The target is a DUF5615 domain-containing protein.

Target sequence: MLKTKFLSDEDVDARLVKYLIKEGVDISYGEKGLNNSKLYSFACEENRAILTRDKDFLNTEFFSASNLPLILVLRIHPPELSKLKPKVLNFIKNLSEDKLRKTWELREEGAILVGT

Starting minibinder sequence: SEIERALRSASLEEARAFLRDVELAKRNVRKNADMVLVGLFAFLMQVGAPRAAYEMVERASEAPNKEEAVERAIRDIERAVRERIRELEA

The two are predicted to dock like this:
Amino acid sequence: MLKTKFLSDEDVDARLVKYLIKEGVDISYGEKGLNNSKLYSFACEENRAILTRDKDFLNTEFFSASNLPLILVLRIHPPELSKLKPKVLNFIKNLSEDKLRKTWELREEGAILVGT
Amino acid sequence: SEIERALRSASLEEARAFLRDVELAKRNVRKNADMVLVGLFAFLMQVGAPRAAYEMVERASEAPNKEEAVERAIRDIERAVRERIRELEA
Repeated sequence: MLKTKFLSDEDVDARLVKYLIKEGVDISYGEKGLNNSKLYSFACEENRAILTRDKDFLNTEFFSASNLPLILVLRIHPPELSKLKPKVLNFIKNLSEDKLRKTWELREEGAILVGT
Repeated sequence: SEIERALRSASLEEARAFLRDVELAKRNVRKNADMVLVGLFAFLMQVGAPRAAYEMVERASEAPNKEEAVERAIRDIERAVRERIRELEA
């Protein structure tokens, strides 16, 4: 079983993060006010996947080099905690090597691999 | 440069792919310099660049005119990638 560590962007509901910690996920908060490049750099240094609501991470207009950390972008609308908790935890608990170093969009219907 | 040294192991195919990434960055820096910076960090990790190259990109992220600083970093990377391509085609 993979024990992937996570770094949560500030735009993720703190109650979701607390729930994930309670369920045994190694997840920490990013500092308030970090821009996306600083968040990415810090996640790489700490060997942490990124949990975020920022759709900018879904945009393929930038360098198309491989994503070294896993990035999970939450796109469930409305962002009800009762929906988010089971879906996020299920994604994390079912991680496998083939999902690492990729960017995933988590919708109500499931996780979708983002291209490039 | 440190980027040029990191590119010594790149194949022609890889160098040409990097050049395409540089062209994407140039088109998009005015739209979102911060996400272009994410791409620059990803590039540096892929080529195994030394710490000094990362510090260059960090300085750009903190510059008063971030967009202009990122454009300069892109040009430095472009120069290195084009030089590598020239070496491989010689």

All structures and binding changes here are computed predictions, not laboratory measurements.

## Variant 1: Val38→Met

For the Val38→Met variant, predicted affinity falls relative to the starting design, which is the initial baseline. Val38, in binder helix 3, rests against target Asn36, Ser37 and Tyr40. With methionine, the binder has no reliable placement, perhaps because the longer side chain crowds this site. Val38 stays.

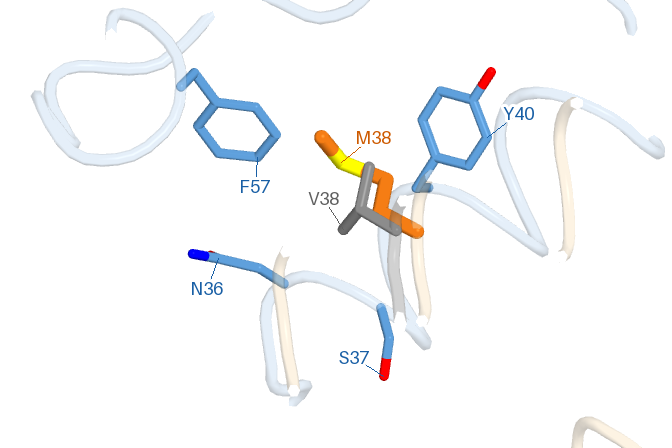
Val38→Met, with the old side chain in gray, the new one in orange, and target Asn36, Ser37, Tyr40 and Phe57 in blue. Each close-up shows one of several predicted models, with close polar atoms joined by dashes; the text counts only contacts that most of the models share.

## Variant 2: Val22→Arg and Asp34→Ile

Relative to the baseline, Val22→Arg with Asp34→Ile is predicted to disfavor complex formation. Val22 in helix 2 only grazes target Phe63, while Asp34 in helix 3 hydrogen-bonds to target Ser37 and the backbone of Asn36 and Ser37. Isoleucine cannot make those bonds, which may explain the uncertain binding mode, though the arginine could also contribute. Neither mutation is kept.

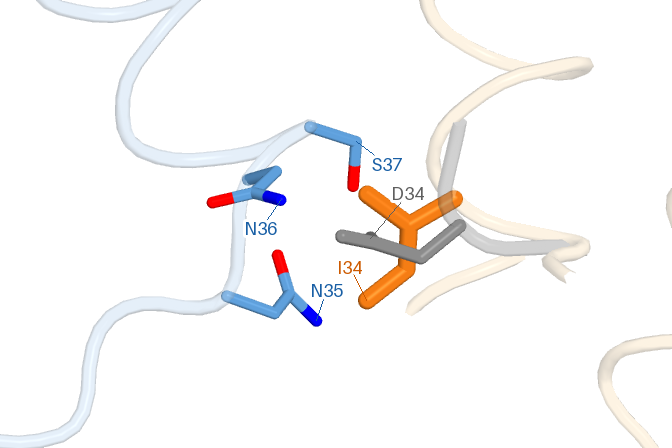
Asp34→Ile, overlaid on the baseline pose beside target Asn35, Asn36 and Ser37.

## Variant 3: Asn28→Asp

What Asn28→Asp does to predicted binding is weaken it. Asn28 in helix 2 lies against target Glu61 and Phe62 and hydrogen-bonds to the Glu61 backbone. The variant has no dependable pose. Aspartate lacks the amide donor and brings a negative charge near a glutamate, both plausible costs, and Asn28 remains.

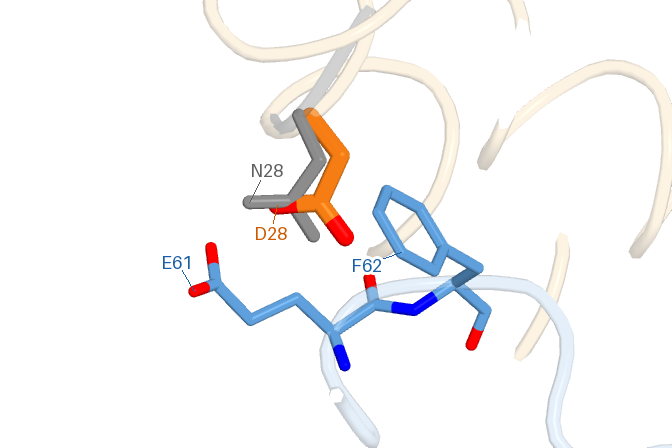
Asn28→Asp, overlaid on the baseline pose beside target Glu61 and Phe62.

## Variant 4: Met35→Lys and Lys66→Thr

With Met35→Lys and Lys66→Thr, computed affinity drops below the baseline. Met35 in helix 3 nestles among target Asn36, Asp56, Phe57 and Phe62, whereas Lys66 in helix 5 just brushes target Asn35. The variant cannot be placed with confidence and is dropped. Burying a charge against two aromatic rings is a likely penalty, although the mutations are not separated.

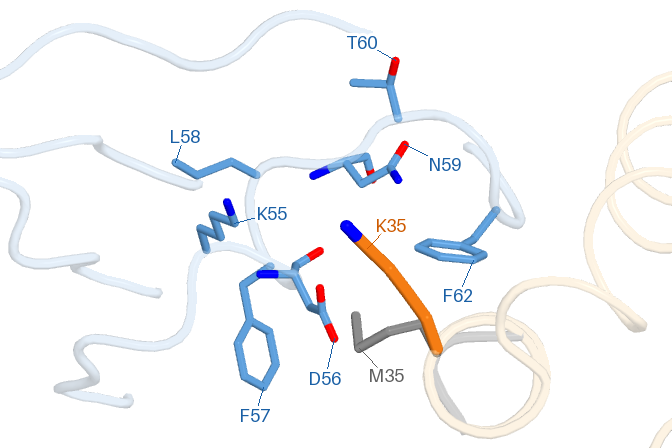
Met35→Lys, overlaid on the baseline pose near target Asp56, Phe57 and Phe62.

## Variant 5: Met35→Leu and Met45→Ala

Met35→Leu with Met45→Ala seems to disfavor the modelled complex relative to the baseline. No clear bound arrangement emerges. Leucine is hydrophobic but branched, and may fit target Phe57 and Phe62 less well than flexible methionine. Farther along helix 3, alanine removes the side chain that meets target Cys44. Either could be responsible, and both methionines stay.

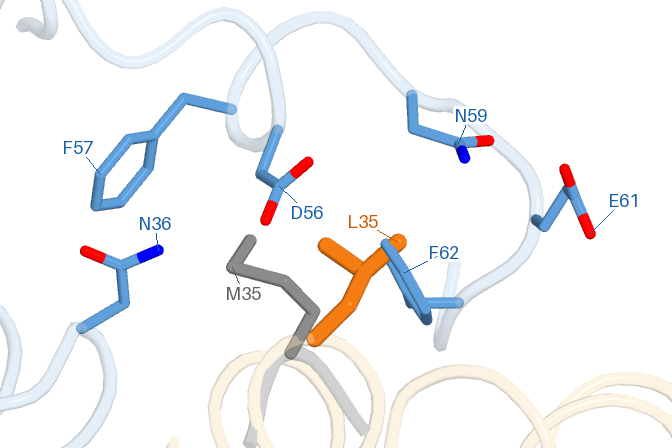
Met35→Leu, overlaid on the baseline pose near target Asn36, Asp56, Phe57 and Phe62.

## Variant 6: Val22→Ile and Phe41→His

Together, Val22→Ile and Phe41→His greatly strengthen predicted binding. The larger Ile22 settles against target Phe63, which valine hardly reaches. His41 in helix 3 keeps phenylalanine's contacts with target Tyr40 and Ser41, and its smaller, polar ring may suit these hydroxyl-bearing neighbors better. This comparison cannot divide the credit, and both mutations enter the baseline.

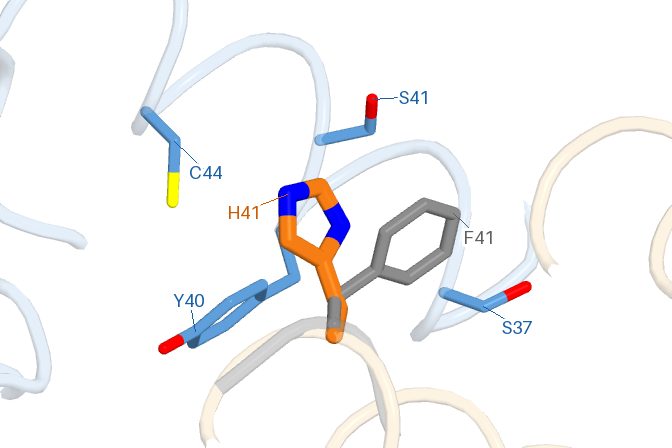
Phe41→His beside target Ser37, Tyr40, Ser41 and Cys44.

## Variant 7: Phe43→Glu and Lys66→Arg

For the variant with Phe43→Glu and Lys66→Arg, predicted affinity falls far below the baseline. Phe43 in helix 3 only skims target Phe63, as Lys66 does target Asn35, yet the variant loses any trustworthy pose. Such light contacts do not explain so large a loss. Both mutations are discarded.

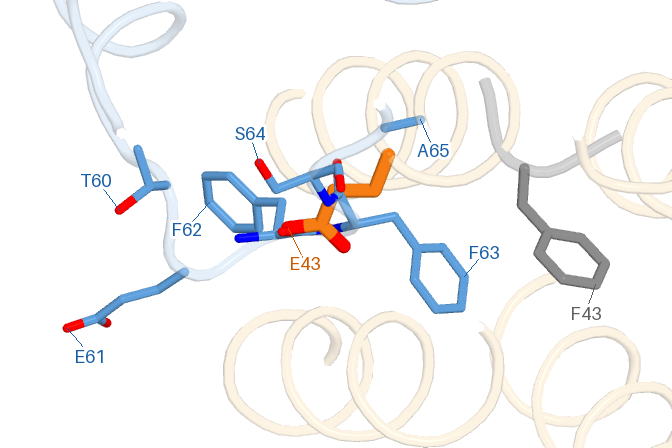
Phe43→Glu, overlaid on the baseline pose beside the target loop from Thr60 to Ala65.

## Variant 8: Asp21→Glu and Met35→Ile

Relative to the baseline, Asp21→Glu with Met35→Ile is predicted to strongly disfavor complex formation. Asp21 in helix 2 leans on target Phe63, and Met35 still occupies its site by target Phe57 and Phe62. The variant's pose is unresolved, and it is not kept. Another loss on replacing Met35 suggests that its unbranched, hydrophobic shape matters, though each replacement comes with a second mutation.

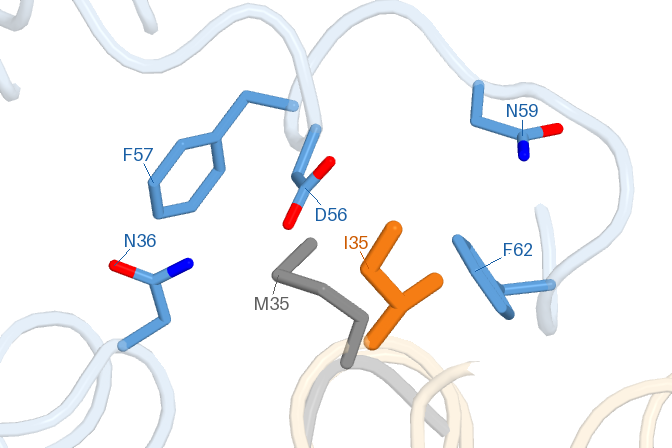
Met35→Ile, overlaid on the baseline pose near target Asn36, Asp56, Phe57 and Phe62.

## Variant 9: Val36→Thr

The effect of Val36→Thr is to weaken computed binding. Val36 in helix 3 sits against target Phe62, while threonine scarcely reaches it. Trading a methyl for a hydroxyl probably costs hydrophobic packing here. Binder Met35 and Val38 gain contact with target Phe63, and binder Ala42 with target Tyr40, apparently without compensating. The baseline stands.

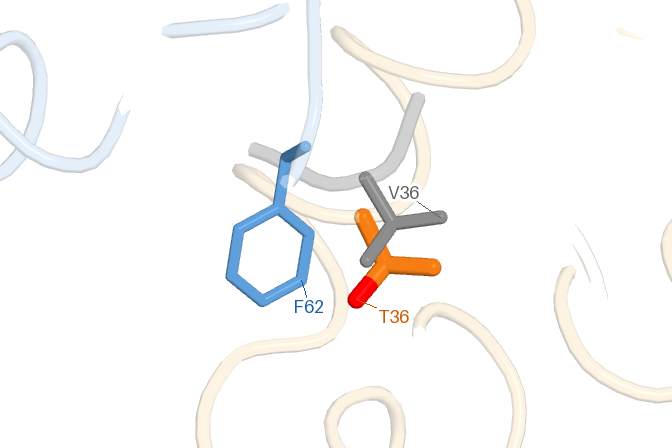
Val36→Thr beside target Phe62.

## Variant 10: Lys66→Met

For the Lys66→Met variant, predicted affinity rises above the baseline. Lysine only brushes target Asn35, and methionine lightly touches both Asn35 and Ser37. Removing a positive charge on the side of the interface that holds target Lys38 may help, but these faint contacts do not establish a cause. Met66 is carried forward.

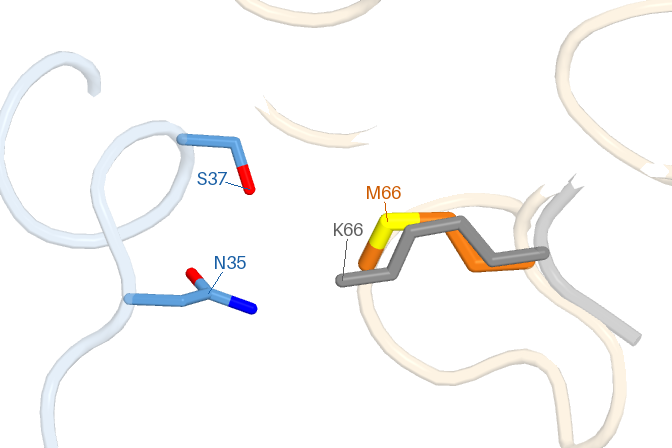
Lys66→Met beside target Asn35 and Ser37.

## Variant 11: Asp21→Asn

Compared with the baseline, Asp21→Asn seems to disfavor the predicted complex. Asp21 now makes only a glancing contact with target Ser64, and asparagine has no lasting contact. Binder Ala42 loses target Leu68, while binder Met35 and Val38 gain target Phe63. These mixed shifts offer no clear explanation. Asp21 stays.

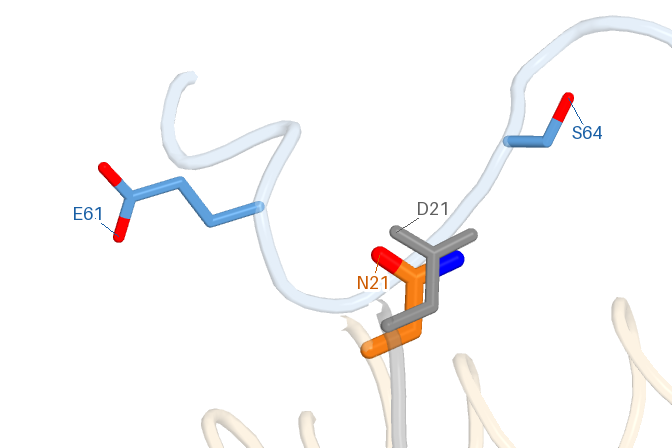
Asp21→Asn near target Glu61 and Ser64.

## Variant 12: Phe43→Ile and Met45→Phe

What Phe43→Ile and Met45→Phe do to modelled binding is weaken it. Phe43 lies against target Phe63 in this baseline, and isoleucine gives up that contact. Phe45 meets target Asn67 and Leu68 in place of methionine's Tyr40 and Cys44. Among other shifts, binder His41 loses a hydrogen bond to target Ser41. The rigid ring at position 45 may reseat helix 3, but its effect is not isolated. Neither mutation is retained.

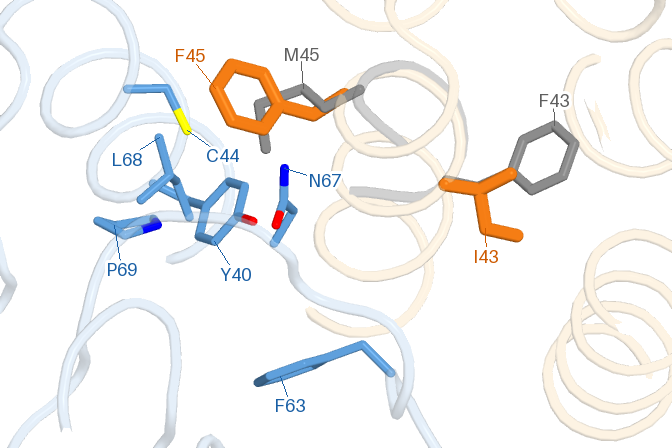
Met45→Phe and Phe43→Ile with target Tyr40, Cys44, Phe63, Asn67 and Leu68.

## Variant 13: Ala17→Glu and Val36→Thr

With Ala17→Glu and Val36→Thr, expected affinity falls relative to the baseline. Position 17 in helix 2 has no stable target contact with either side chain, and Thr36 again loosens the contact with target Phe62. Other binder residues gain packing against target Phe62 and Phe63, but binder His41 loses its hydrogen bond, and Ala42 and Met45 each lose packing. The result resembles that of threonine alone, and the baseline holds.

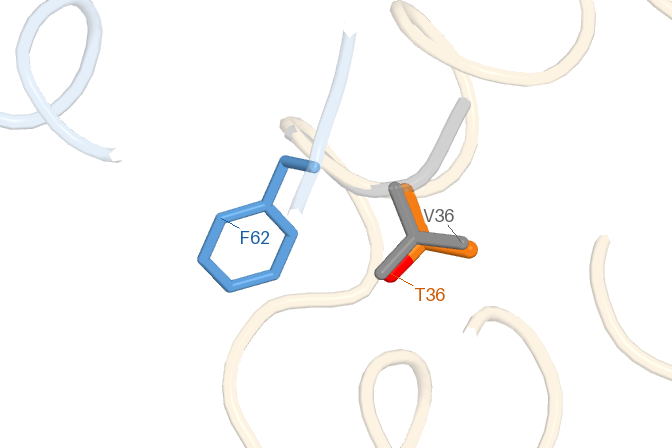
Val36→Thr next to target Phe62.

## Variant 14: Val36→Thr and Phe43→Arg

Relative to the baseline, Val36→Thr with Phe43→Arg is predicted to favor complex formation. Thr36 only grazes target Phe62, and Arg43 gives up the contact with target Phe63. Binder Asn32, Val38 and His41 gain packing against target Phe62, Phe63 and Cys44, respectively, while the losses at His41, Ala42 and Met45 recur.

These shifts largely match those of variant 13, so they do not explain the gain. The earlier losses with Thr36 suggest a benefit from Arg43 or from the pairing, but arginine is not tested alone. Both mutations join the baseline.

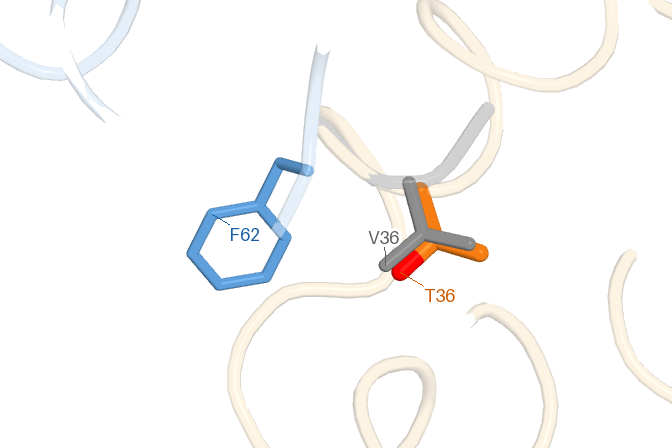
Val36→Thr with target Phe62.

## Variant 15: Glu67→Gln

Glu67→Gln leaves predicted binding about as it is. Neither side chain at this helix 5 position makes a persistent target contact, so its charge probably matters little to the interface. The baseline keeps Glu67.

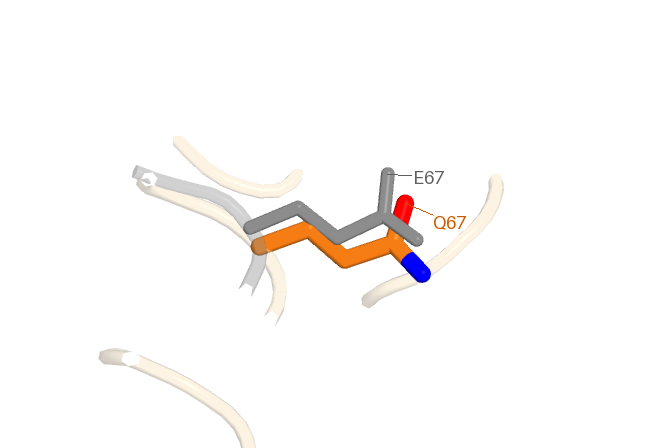
Glu67→Gln, with no target residue close enough to be drawn.

## Variant 16: Ile22→Val and Glu67→Gln

For the variant with Ile22→Val and Glu67→Gln, computed affinity stays roughly level with the baseline. Neither position steadily engages the target before or after. Since Glu67→Gln alone is neutral, Ile22 appears dispensable here. That hints at His41 as the source of the gain in variant 6, although Ile22 may have helped while it still reached target Phe63. The baseline is unchanged.

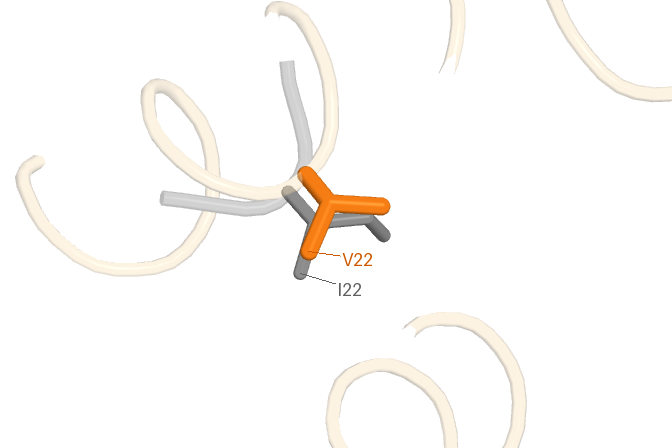
Ile22→Val, with no target residue near enough to be drawn.

## The best design and what the predictions favor

Variant 14 is the best design overall and is predicted to bind far better than the start. It carries Val22→Ile, Val36→Thr, Phe41→His, Phe43→Arg and Lys66→Met.

Final sequence: SEIERALRSASLEEARAFLRDIELAKRNVRKNADMTLVGLHARLMQVGAPRAAYEMVERASEAPNMEEAVERAIRDIERAVRERIRELEA

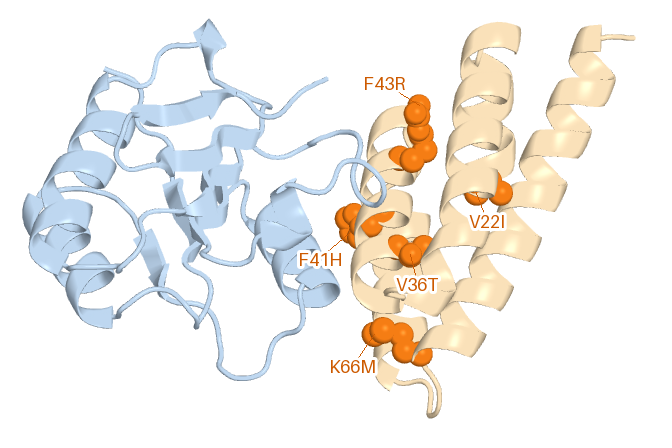
The whole final complex, with the target in pale blue, the binder in pale orange and side chains that differ from the start as orange spheres.

The predictions favor an interface built on binder helix 3. They prefer a flexible, hydrophobic methionine at position 35, against target Phe57, Phe62 and Phe63, and a compact valine at 38, against target Asn36, Ser37 and Tyr40. A small polar ring at 41 appears to suit target Tyr40, Ser41 and Cys44. Methionine is the best-supported choice at 45 and is preferred to lysine at 66.

Polar contacts surround this core. Binder Asp34 accepts hydrogen bonds from target Asn36 and Ser37, the binder's Asn28 amide bonds to the target's Glu61 backbone, and binder Asn32 bonds to target Asp56. Binder Lys31 and Glu58 form salt bridges with target Glu61 and Lys38, respectively, and binder Tyr54 lies across target Ser41, Cys44 and Glu45. Of these positions, only 28 and 34 are probed by mutation.

The predictions argue against methionine at 38, aspartate at 28, asparagine at 21, and Thr36 without Arg43. On the less direct evidence of paired mutations, they also discourage a hydrophobic residue at 34, a charged or branched one at 35, and glutamate at 43.